The most distinctive residue of this site is a leucine: a greasy side chain on a target helix, with a lysine on one side, an arginine on the other and two glutamates further along. A binder has to cover the leucine and satisfy the charges around it. The target is the malonate decarboxylase acyl carrier protein from Bacillaceae, and the binder is a 75-residue minibinder.

Target sequence: MEKISYTFPATKQIEHFAHVGVVGSGDLEVIIKPTNHSKTNITIRTGIRGYKTIWESVIHRFFQEHDISAEVKINDFGATPGVVKLRLEQALEVCCHDKYNKN

Starting binder: MNPILLEAYRELKAAGKGHFSKETVDFFRRLAANGEESPMRLINALVDFVADNSDSRAEKRSALQLRDIVSALAQ

Computed backbone of the complex, before any changes:
Amino acid sequence: MEKISYTFPATKQIEHFAHVGVVGSGDLEVIIKPTNHSKTNITIRTGIRGYKTIWESVIHRFFQEHDISAEVKINDFGATPGVVKLRLEQALEVCCHDKYNKN
Amino acid sequence: MNPILLEAYRELKAAGKGHFSKETVDFFRRLAANGEESPMRLINALVDFVADNSDSRAEKRSALQLRDIVSALAQ
Repeated sequence: MEKISYTFPATKQIEHFAHVGVVGSGDLEVIIKPTNHSKTNITIRTGIRGYKTIWESVIHRFFQEHDISAEVKINDFGATPGVVKLRLEQALEVCCHDKYNKN
Repeated sequence: MNPILLEAYRELKAAGKGHFSKETVDFFRRLAANGEESPMRLINALVDFVADNSDSRAEKRSALQLRDIVSALAQ
């Protein structure tokens, strides 16, 4: 599996641990753990090589607006783009409840 | 018909869940007509469809819930 890491500065503390998704073919597991390090530290393990540019785009889309102080682990078992999108939205909903739950 | 997809859909509706638009239900029926295709490939196609075509958080949650049931039945 390929491993990709990103780090962003963060100003927001979160209260909720998030663990969504399942270990399985075509799925994505997302774990978000609150920290007090004032940074978002993202580690991606993916079974699909050569997707670094795609992951960079996804990570910037989802985490630049959510500058949470957290450690984020993403385990990708060959998820389709829609599964990636919805699992990340689900994880952010769980850890960042009021900010993401405006509907 | 794909029995795992149909069983998963029935289970979700029996739990009082599965808030899908008519457009999504129609797409699901076309997917479920593929009895020889992998249930996981079919449900991932449904999730991709919802992700691309829906602004409804309830529909998005329902799609993931359905996918979770399909995954459990396919094991």

The leucine is target Leu86, flanked by Lys85 and Arg87, with Glu89 and Glu93 beyond. A nearby target loop adds an acid, Asp27. In the starting model, binder helices 3 and 4 make the contacts. Val47, Ala51, Lys60 and Leu64 cover Leu86, Arg57 and Arg61 pair with Glu93, and Arg67 and Asp68 sit near Asp27 and Arg87. Structures and binding effects alike were computed, the latter from a model's rating of the interface; nothing was measured. Each candidate is compared with the reference, the best design so far.

## Candidate 1: M40T/R57F/R67D/D68Y

This candidate carried M40T on helix 3 and R57F, R67D and D68Y on helix 4. It was predicted to bind far worse, so the starting design remained the reference. There, Arg67 formed a salt bridge with target Asp27 and Asp68 formed one with target Arg87, while Met40 had no steady contact. The model could not place the mutant reliably, so its new contacts are unknown. One likely factor is that R67D set an acid against Asp27, though four mutations came together.

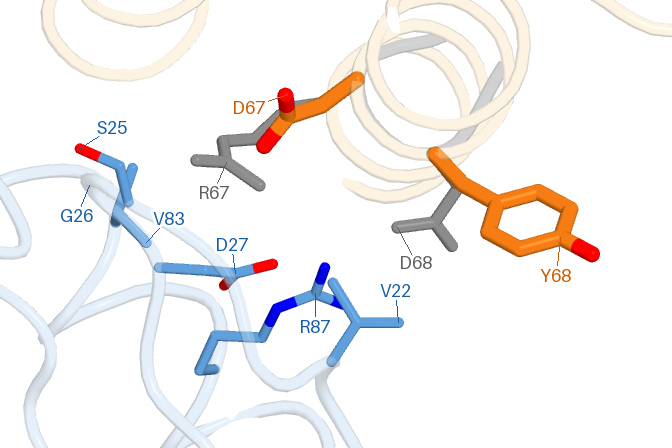
Close-up of R67D and D68Y laid onto the earlier pose, with the old side chains in gray, the new ones in orange and target residues, including Asp27 and Arg87, in blue. Throughout, dashed lines are the polar contacts of just the one model drawn; the text goes by what most predictions agree on, which may be fewer bonds.

## Candidate 2: A33G/K60R/R67K

Here A33G on helix 2 was joined by two swaps of one basic residue for another on helix 4, K60R and R67K. The trio was predicted to stabilize the complex by a large margin and became the new reference. Arg60 kept its contact with target Leu86 and its salt bridge with Glu89. Lys67 kept the salt bridge with Asp27 and the hydrogen bond to the backbone of Gly26. Two close like-charge pairs, Lys60 with target Lys85 and Arg67 with target Arg87, were no longer seen, which may have helped. Residue 33 touched nothing, and the gain can't be assigned to any one mutation.

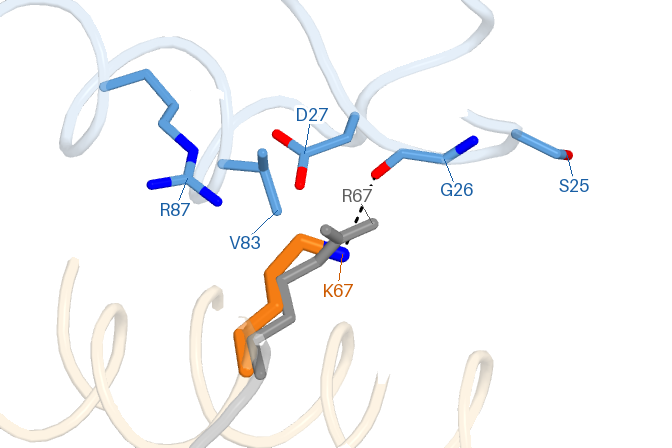
Close-up of R67K beside target residues Gly26, Asp27, Val83 and Arg87.

## Candidate 3: R61A/K67E

Two basic residues on helix 4 were replaced, through R61A and K67E. Predicted binding was much weaker, and the reference stayed in place. Arg61 had paired with target Glu93, and Lys67 with target Asp27. No dependable pose emerged for the mutant. Alanine cannot form a salt bridge, and glutamate would probably repel Asp27; the two effects can't be separated here.

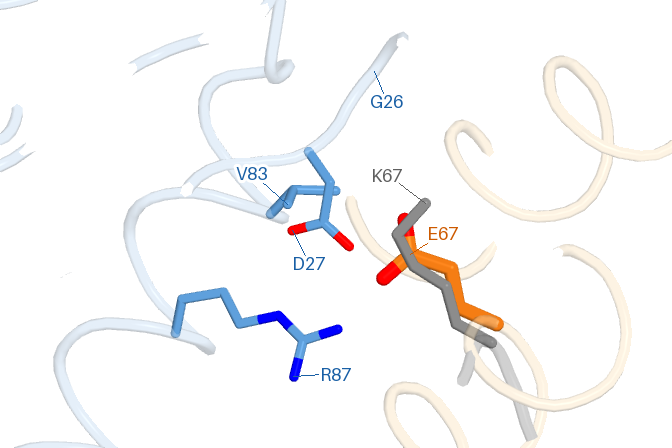
Close-up of K67E near target residues Gly26, Asp27, Val83 and Arg87.

## Candidate 4: V47L/D52W/R57M/L64W

V47L and D52W changed helix 3, while R57M and L64W changed helix 4. Together they were predicted to be strongly deleterious, and the reference was kept. In it, Val47 and Leu64 both lay against target Leu86, Asp52 paired with target Lys85, and Arg57 paired with target Glu93. The model offered no reliable arrangement for the mutant. Tryptophan is much larger than leucine, so crowding at position 64 is a plausible contributor, but only one of several.

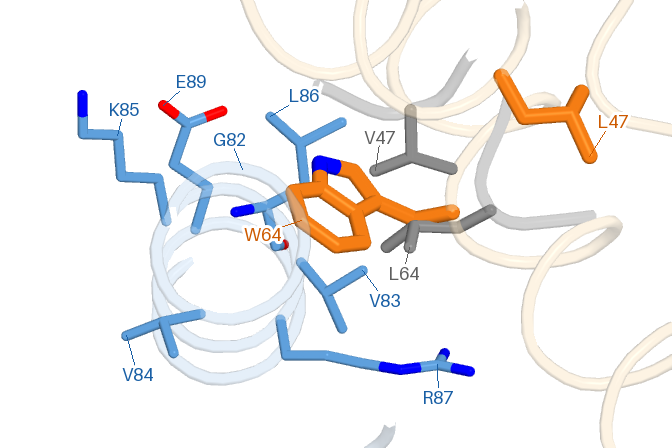
Close-up of V47L and L64W laid onto the earlier pose, near target residues Val83, Leu86 and Arg87.

## Candidate 5: D48V/R57L

D48V on helix 3 was paired with R57L at the start of helix 4. This was a far poorer predicted binder than the reference, which was retained. Asp48 had made hydrogen bonds to target Thr80 and to the backbone of Gly82; Val48 only grazed target Val83. Leu57 lost the salt bridge with Glu93 and the contact with Tyr100. The binder also shifted, and Val47 came away from Leu86. Valine's side chain cannot form hydrogen bonds, which probably contributed.

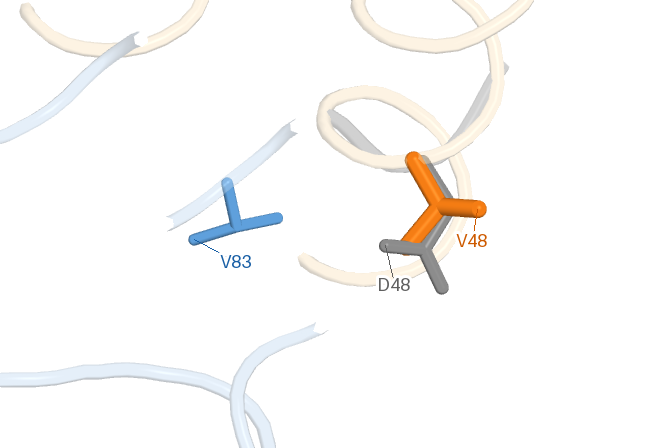
Close-up of D48V near target Val83, with the old binder laid onto the new pose.

## Candidate 6: S56D/I69E

S56D fell in the loop before helix 4, and I69E on helix 4 itself. The pair was predicted to be neutral, so the reference carried on unchanged. Neither Ser56 nor Ile69 had a steady contact with the target, and neither did the acids that replaced them. With no contact made or lost, a flat result is what one might expect.

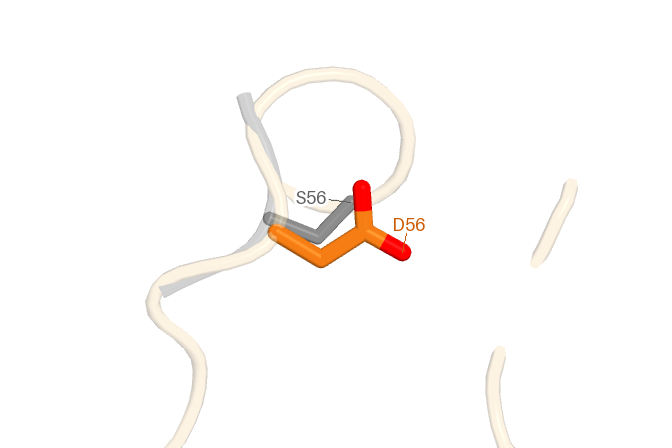
Close-up of S56D, with no target residue close enough to be drawn.

## Candidate 7: M40N/D48N/A51M/K67Y

Three mutations fell on helix 3 (M40N, D48N and A51M) and one on helix 4 (K67Y). The set was predicted to destabilize the complex severely, and the reference held. Asp48 had been bonded to Thr80 and the backbone of Gly82, Ala51 had rested against Gly82 and Leu86, and Lys67 had paired with Asp27. Met40 had made only slight contact with target Ser25. The mutant's pose could not be trusted. Tyrosine has no positive charge to offer Asp27, a likely part of the loss, though the other changes may matter as much.

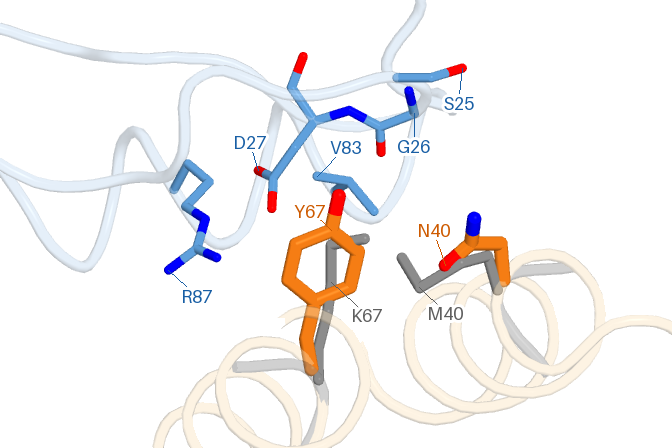
Close-up of M40N and K67Y laid onto the earlier pose, near target residues Ser25, Gly26 and Asp27.

## Candidate 8: R60S/D68E

On helix 4, R60S shortened a basic side chain and D68E lengthened an acidic one. Predicted binding was far weaker, and the reference stayed as it was. Ser60 still touched target Leu86 but no longer reached Glu89. Glu68 kept the negative charge, yet its salt bridge with target Arg87 was gone and only a faint contact remained. The lost charge pairs probably account for some of the drop.

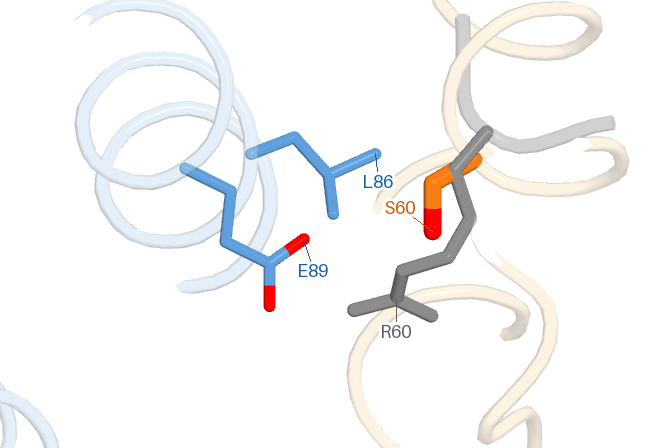
Close-up of R60S beside target residues Leu86 and Glu89.

## Candidate 9: R60I/A63M

R60I and A63M put two greasy side chains on helix 4. The candidate was predicted to bind far worse, leaving the reference in place. Ile60 held on to target Leu86 but lost Glu89, and Met63 made no steady contact. Helix 3 gained several contacts, including one from Asn44 to the backbone of Gly26, but Asp52 lost its salt bridge with Lys85. Losing contact with Glu89 may be part of the reason; the new contacts evidently did not make up for it.

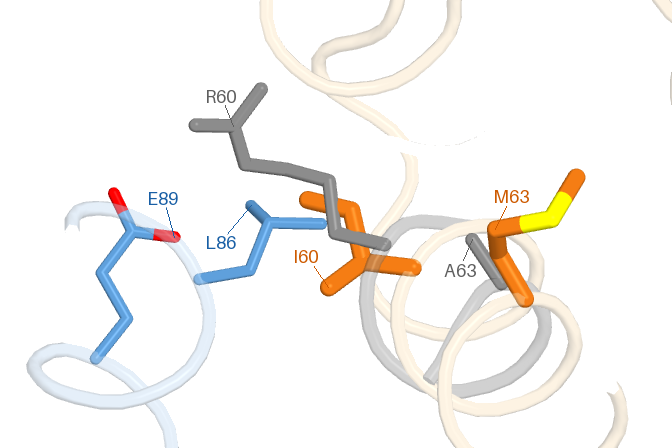
Close-up of R60I and A63M beside target residues Leu86 and Glu89.

## Candidate 10: V47T/R57L/R61A/K67F

This candidate combined V47T on helix 3 with R57L, R61A and K67F on helix 4. It was predicted to be highly deleterious, and the reference was not replaced. Thr47 still covered Val83 and Leu86. Leu57 and Ala61 touched nothing steadily, so both salt bridges with Glu93 disappeared. Phe67 stayed against Asp27 and Val83 but lost the salt bridge and the hydrogen bond to Gly26. The removal of three positive charges facing target acids is a reasonable explanation.

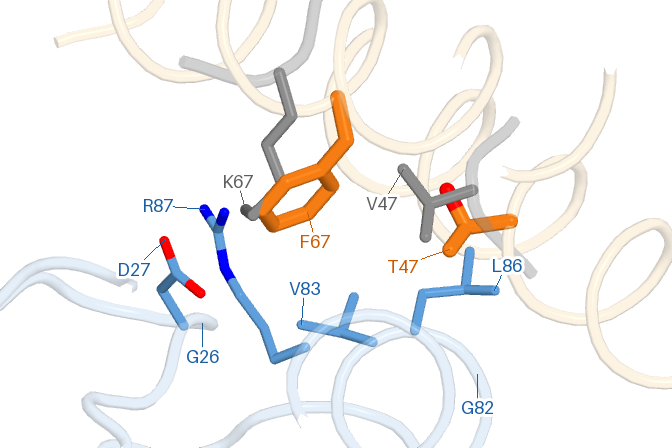
Close-up of V47T and K67F near target residues Gly26, Asp27, Val83 and Leu86.

## Candidate 11: A45K/S71R

A45K on helix 3 and S71R near the end of helix 4 each added a positive charge. The pair was a better predicted binder and became the new reference. Lys45 made no steady contact. Ser71 had made none either, but Arg71 lay against target Val22 and Gly24, hydrogen-bonded to the backbone of Ser25 and formed a salt bridge with Asp27. The contacts point to Arg71 as the likelier source of the gain, though neither mutation was tested alone.

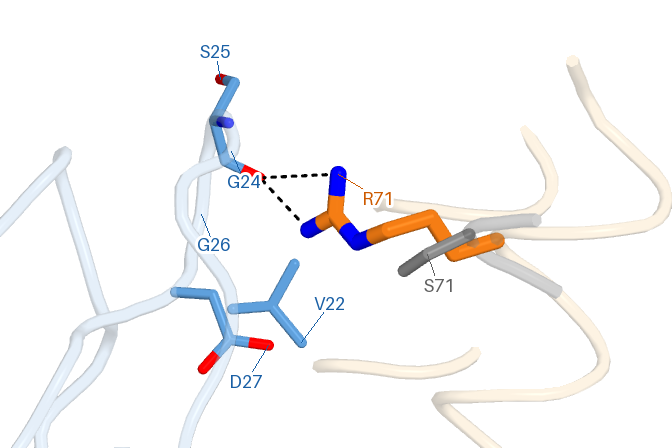
Close-up of S71R among target residues Val22, Gly24, Ser25 and Asp27.

## Candidate 12: R57P/I69R

R57P altered the start of helix 4, and I69R a position further along it. Predicted binding was essentially unchanged, so the reference remained. In that model, Arg57 touched only target Tyr100, and Pro57 gave up that contact. Position 69 touched nothing before or after. The Tyr100 contact therefore seems to contribute little, unless I69R offset its loss.

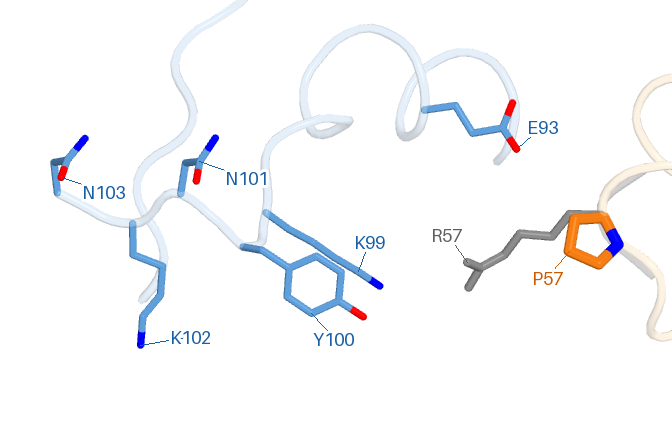
Close-up of R57P near target residues Glu93, Tyr100 and Asn103.

## Candidate 13: N44H/R57L/L64T/R71V

N44H on helix 3 came with R57L, L64T and R71V on helix 4. The combination was predicted to destabilize the complex greatly, and the reference survived. Asn44 had been hydrogen-bonded to the backbone of Gly26, Leu64 had covered Leu86, Arg87 and Gln90, and Arg71 had paired with Asp27. No credible pose was found for the mutant. Valine cannot replace arginine's charge, which may explain part of the loss.

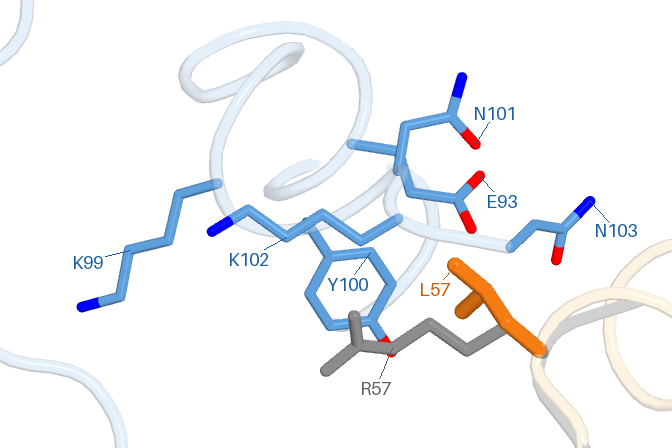
Close-up of R57L laid onto the earlier pose, near target residues Glu93, Tyr100 and Asn103.

## Candidate 14: A58L/L64Y/D68I/R71M

All four mutations, A58L, L64Y, D68I and R71M, sat on helix 4. Their combined effect was predicted to be strongly unfavorable, so the reference was kept. Ala58 had no steady contact, but Leu64 covered Leu86, Asp68 paired with Arg87, and Arg71 paired with Asp27. Again the mutant could not be placed with any certainty. Isoleucine and methionine carry no charge, so both salt bridges were probably forfeited.

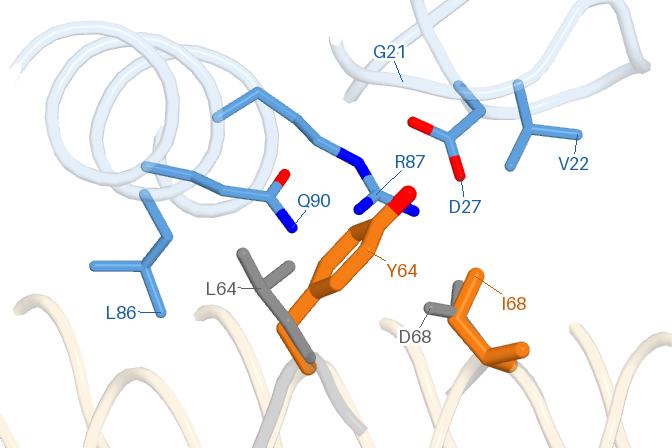
Close-up of L64Y and D68I laid onto the earlier pose, near target residues Asp27, Leu86, Arg87 and Gln90.

## Candidate 15: A51Y/R60N

A51Y enlarged a small residue on helix 3, and R60N shortened a long one on helix 4. This was a much poorer predicted binder, and the reference stood. Ala51 had sat against target Gly82 and Leu86, and Arg60 had covered Leu86 and paired with Glu89. The mutant's contacts could not be read with confidence. Tyrosine's bulk may not fit where alanine did, although R60N could be equally to blame.

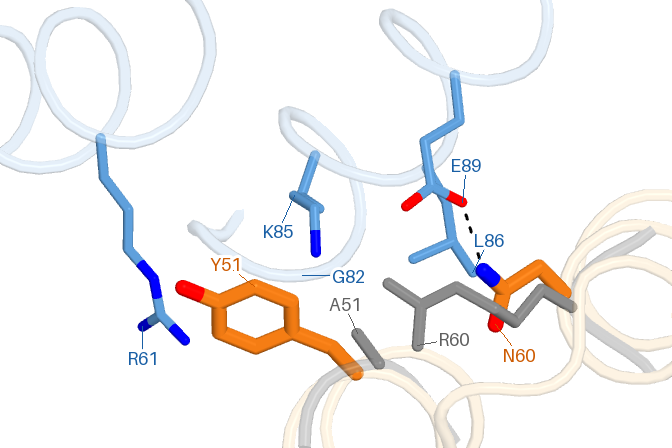
Close-up of A51Y and R60N near target residues Gly82, Lys85, Leu86 and Glu89.

## Candidate 16: E11R/G18A/R60W/I69R

E11R on helix 1 and G18A in a loop were combined with R60W and I69R on helix 4. The set was predicted to be beneficial and became the new reference. Residues 11, 18 and 69 had no steady contact before or after. Trp60 gave up the salt bridge with Glu89 but still lay against both Glu89 and Leu86, and the backbone of Ala51 gained a hydrogen bond to Lys85. The broad aromatic surface of Trp60 may suit Leu86, though its share of the gain was not isolated.

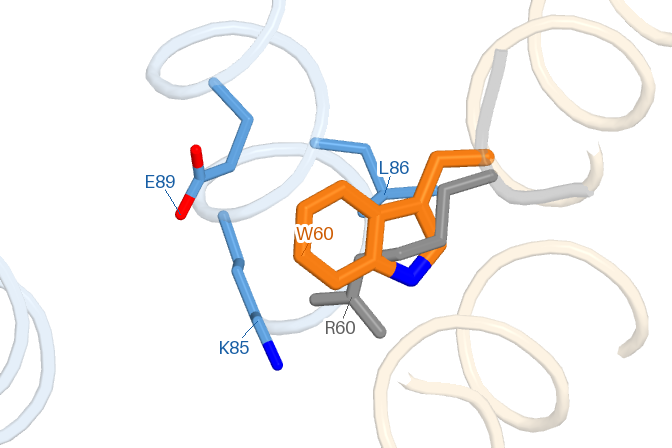
Close-up of R60W beside target residues Lys85, Leu86 and Glu89.

## The final design

The last candidate was the overall best, with predicted binding far stronger than the starting design's.

Final binder: MNPILLEAYRRLKAAGKAHFSKETVDFFRRLAGNGEESPMRLINKLVDFVADNSDSRAEWRSALQLKDRVRALAQ

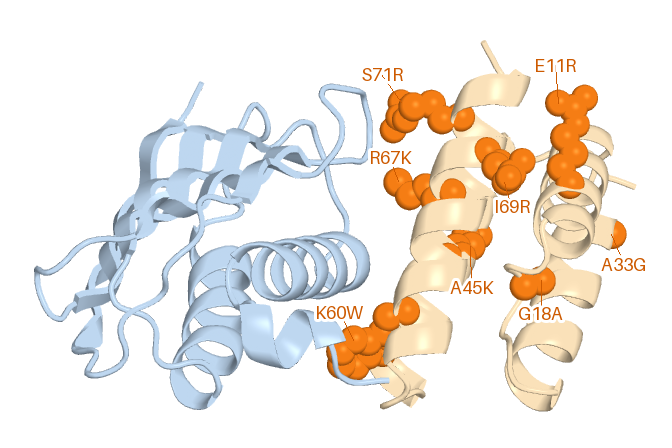
The whole final complex, with the target in pale blue, the binder in pale orange and the side chains that differ from the start as orange spheres.

## What this target wants from a binder

The predictions favor a compact greasy patch over target Leu86, ringed by matched charges. Val47, Ala51 and Leu64 form the patch. Larger residues at 51 and 64, and threonine at 64, appeared only in candidates that fared much worse, always alongside other mutations, so keeping the original residues is the cautious choice. Position 60 should cover Leu86 without letting go of Glu89: arginine and tryptophan appeared in improved designs, while serine, isoleucine and asparagine appeared in much weaker ones.

Around the patch, position 67 gives the most consistent signal. It favors a positive charge facing Asp27, with lysine in the best design; acidic and aromatic replacements all came with large losses. Arginine at 71 adds contacts with the same loop. Asp68 suits Arg87, and even glutamate there accompanied a large loss. Asp48 supplies hydrogen bonds to Thr80 and Gly82, and Arg61 a salt bridge with Glu93; changes at either came only in weak combinations. Position 57 looks more tolerant, since proline there was part of a neutral pair.

What to avoid, then, is an acid facing Asp27, lost charge partners for Arg87 and Glu93, and bulk forced in beside Leu86. Most mutations were tested in groups, so these are leanings of a model, still to be tested one at a time and at the bench.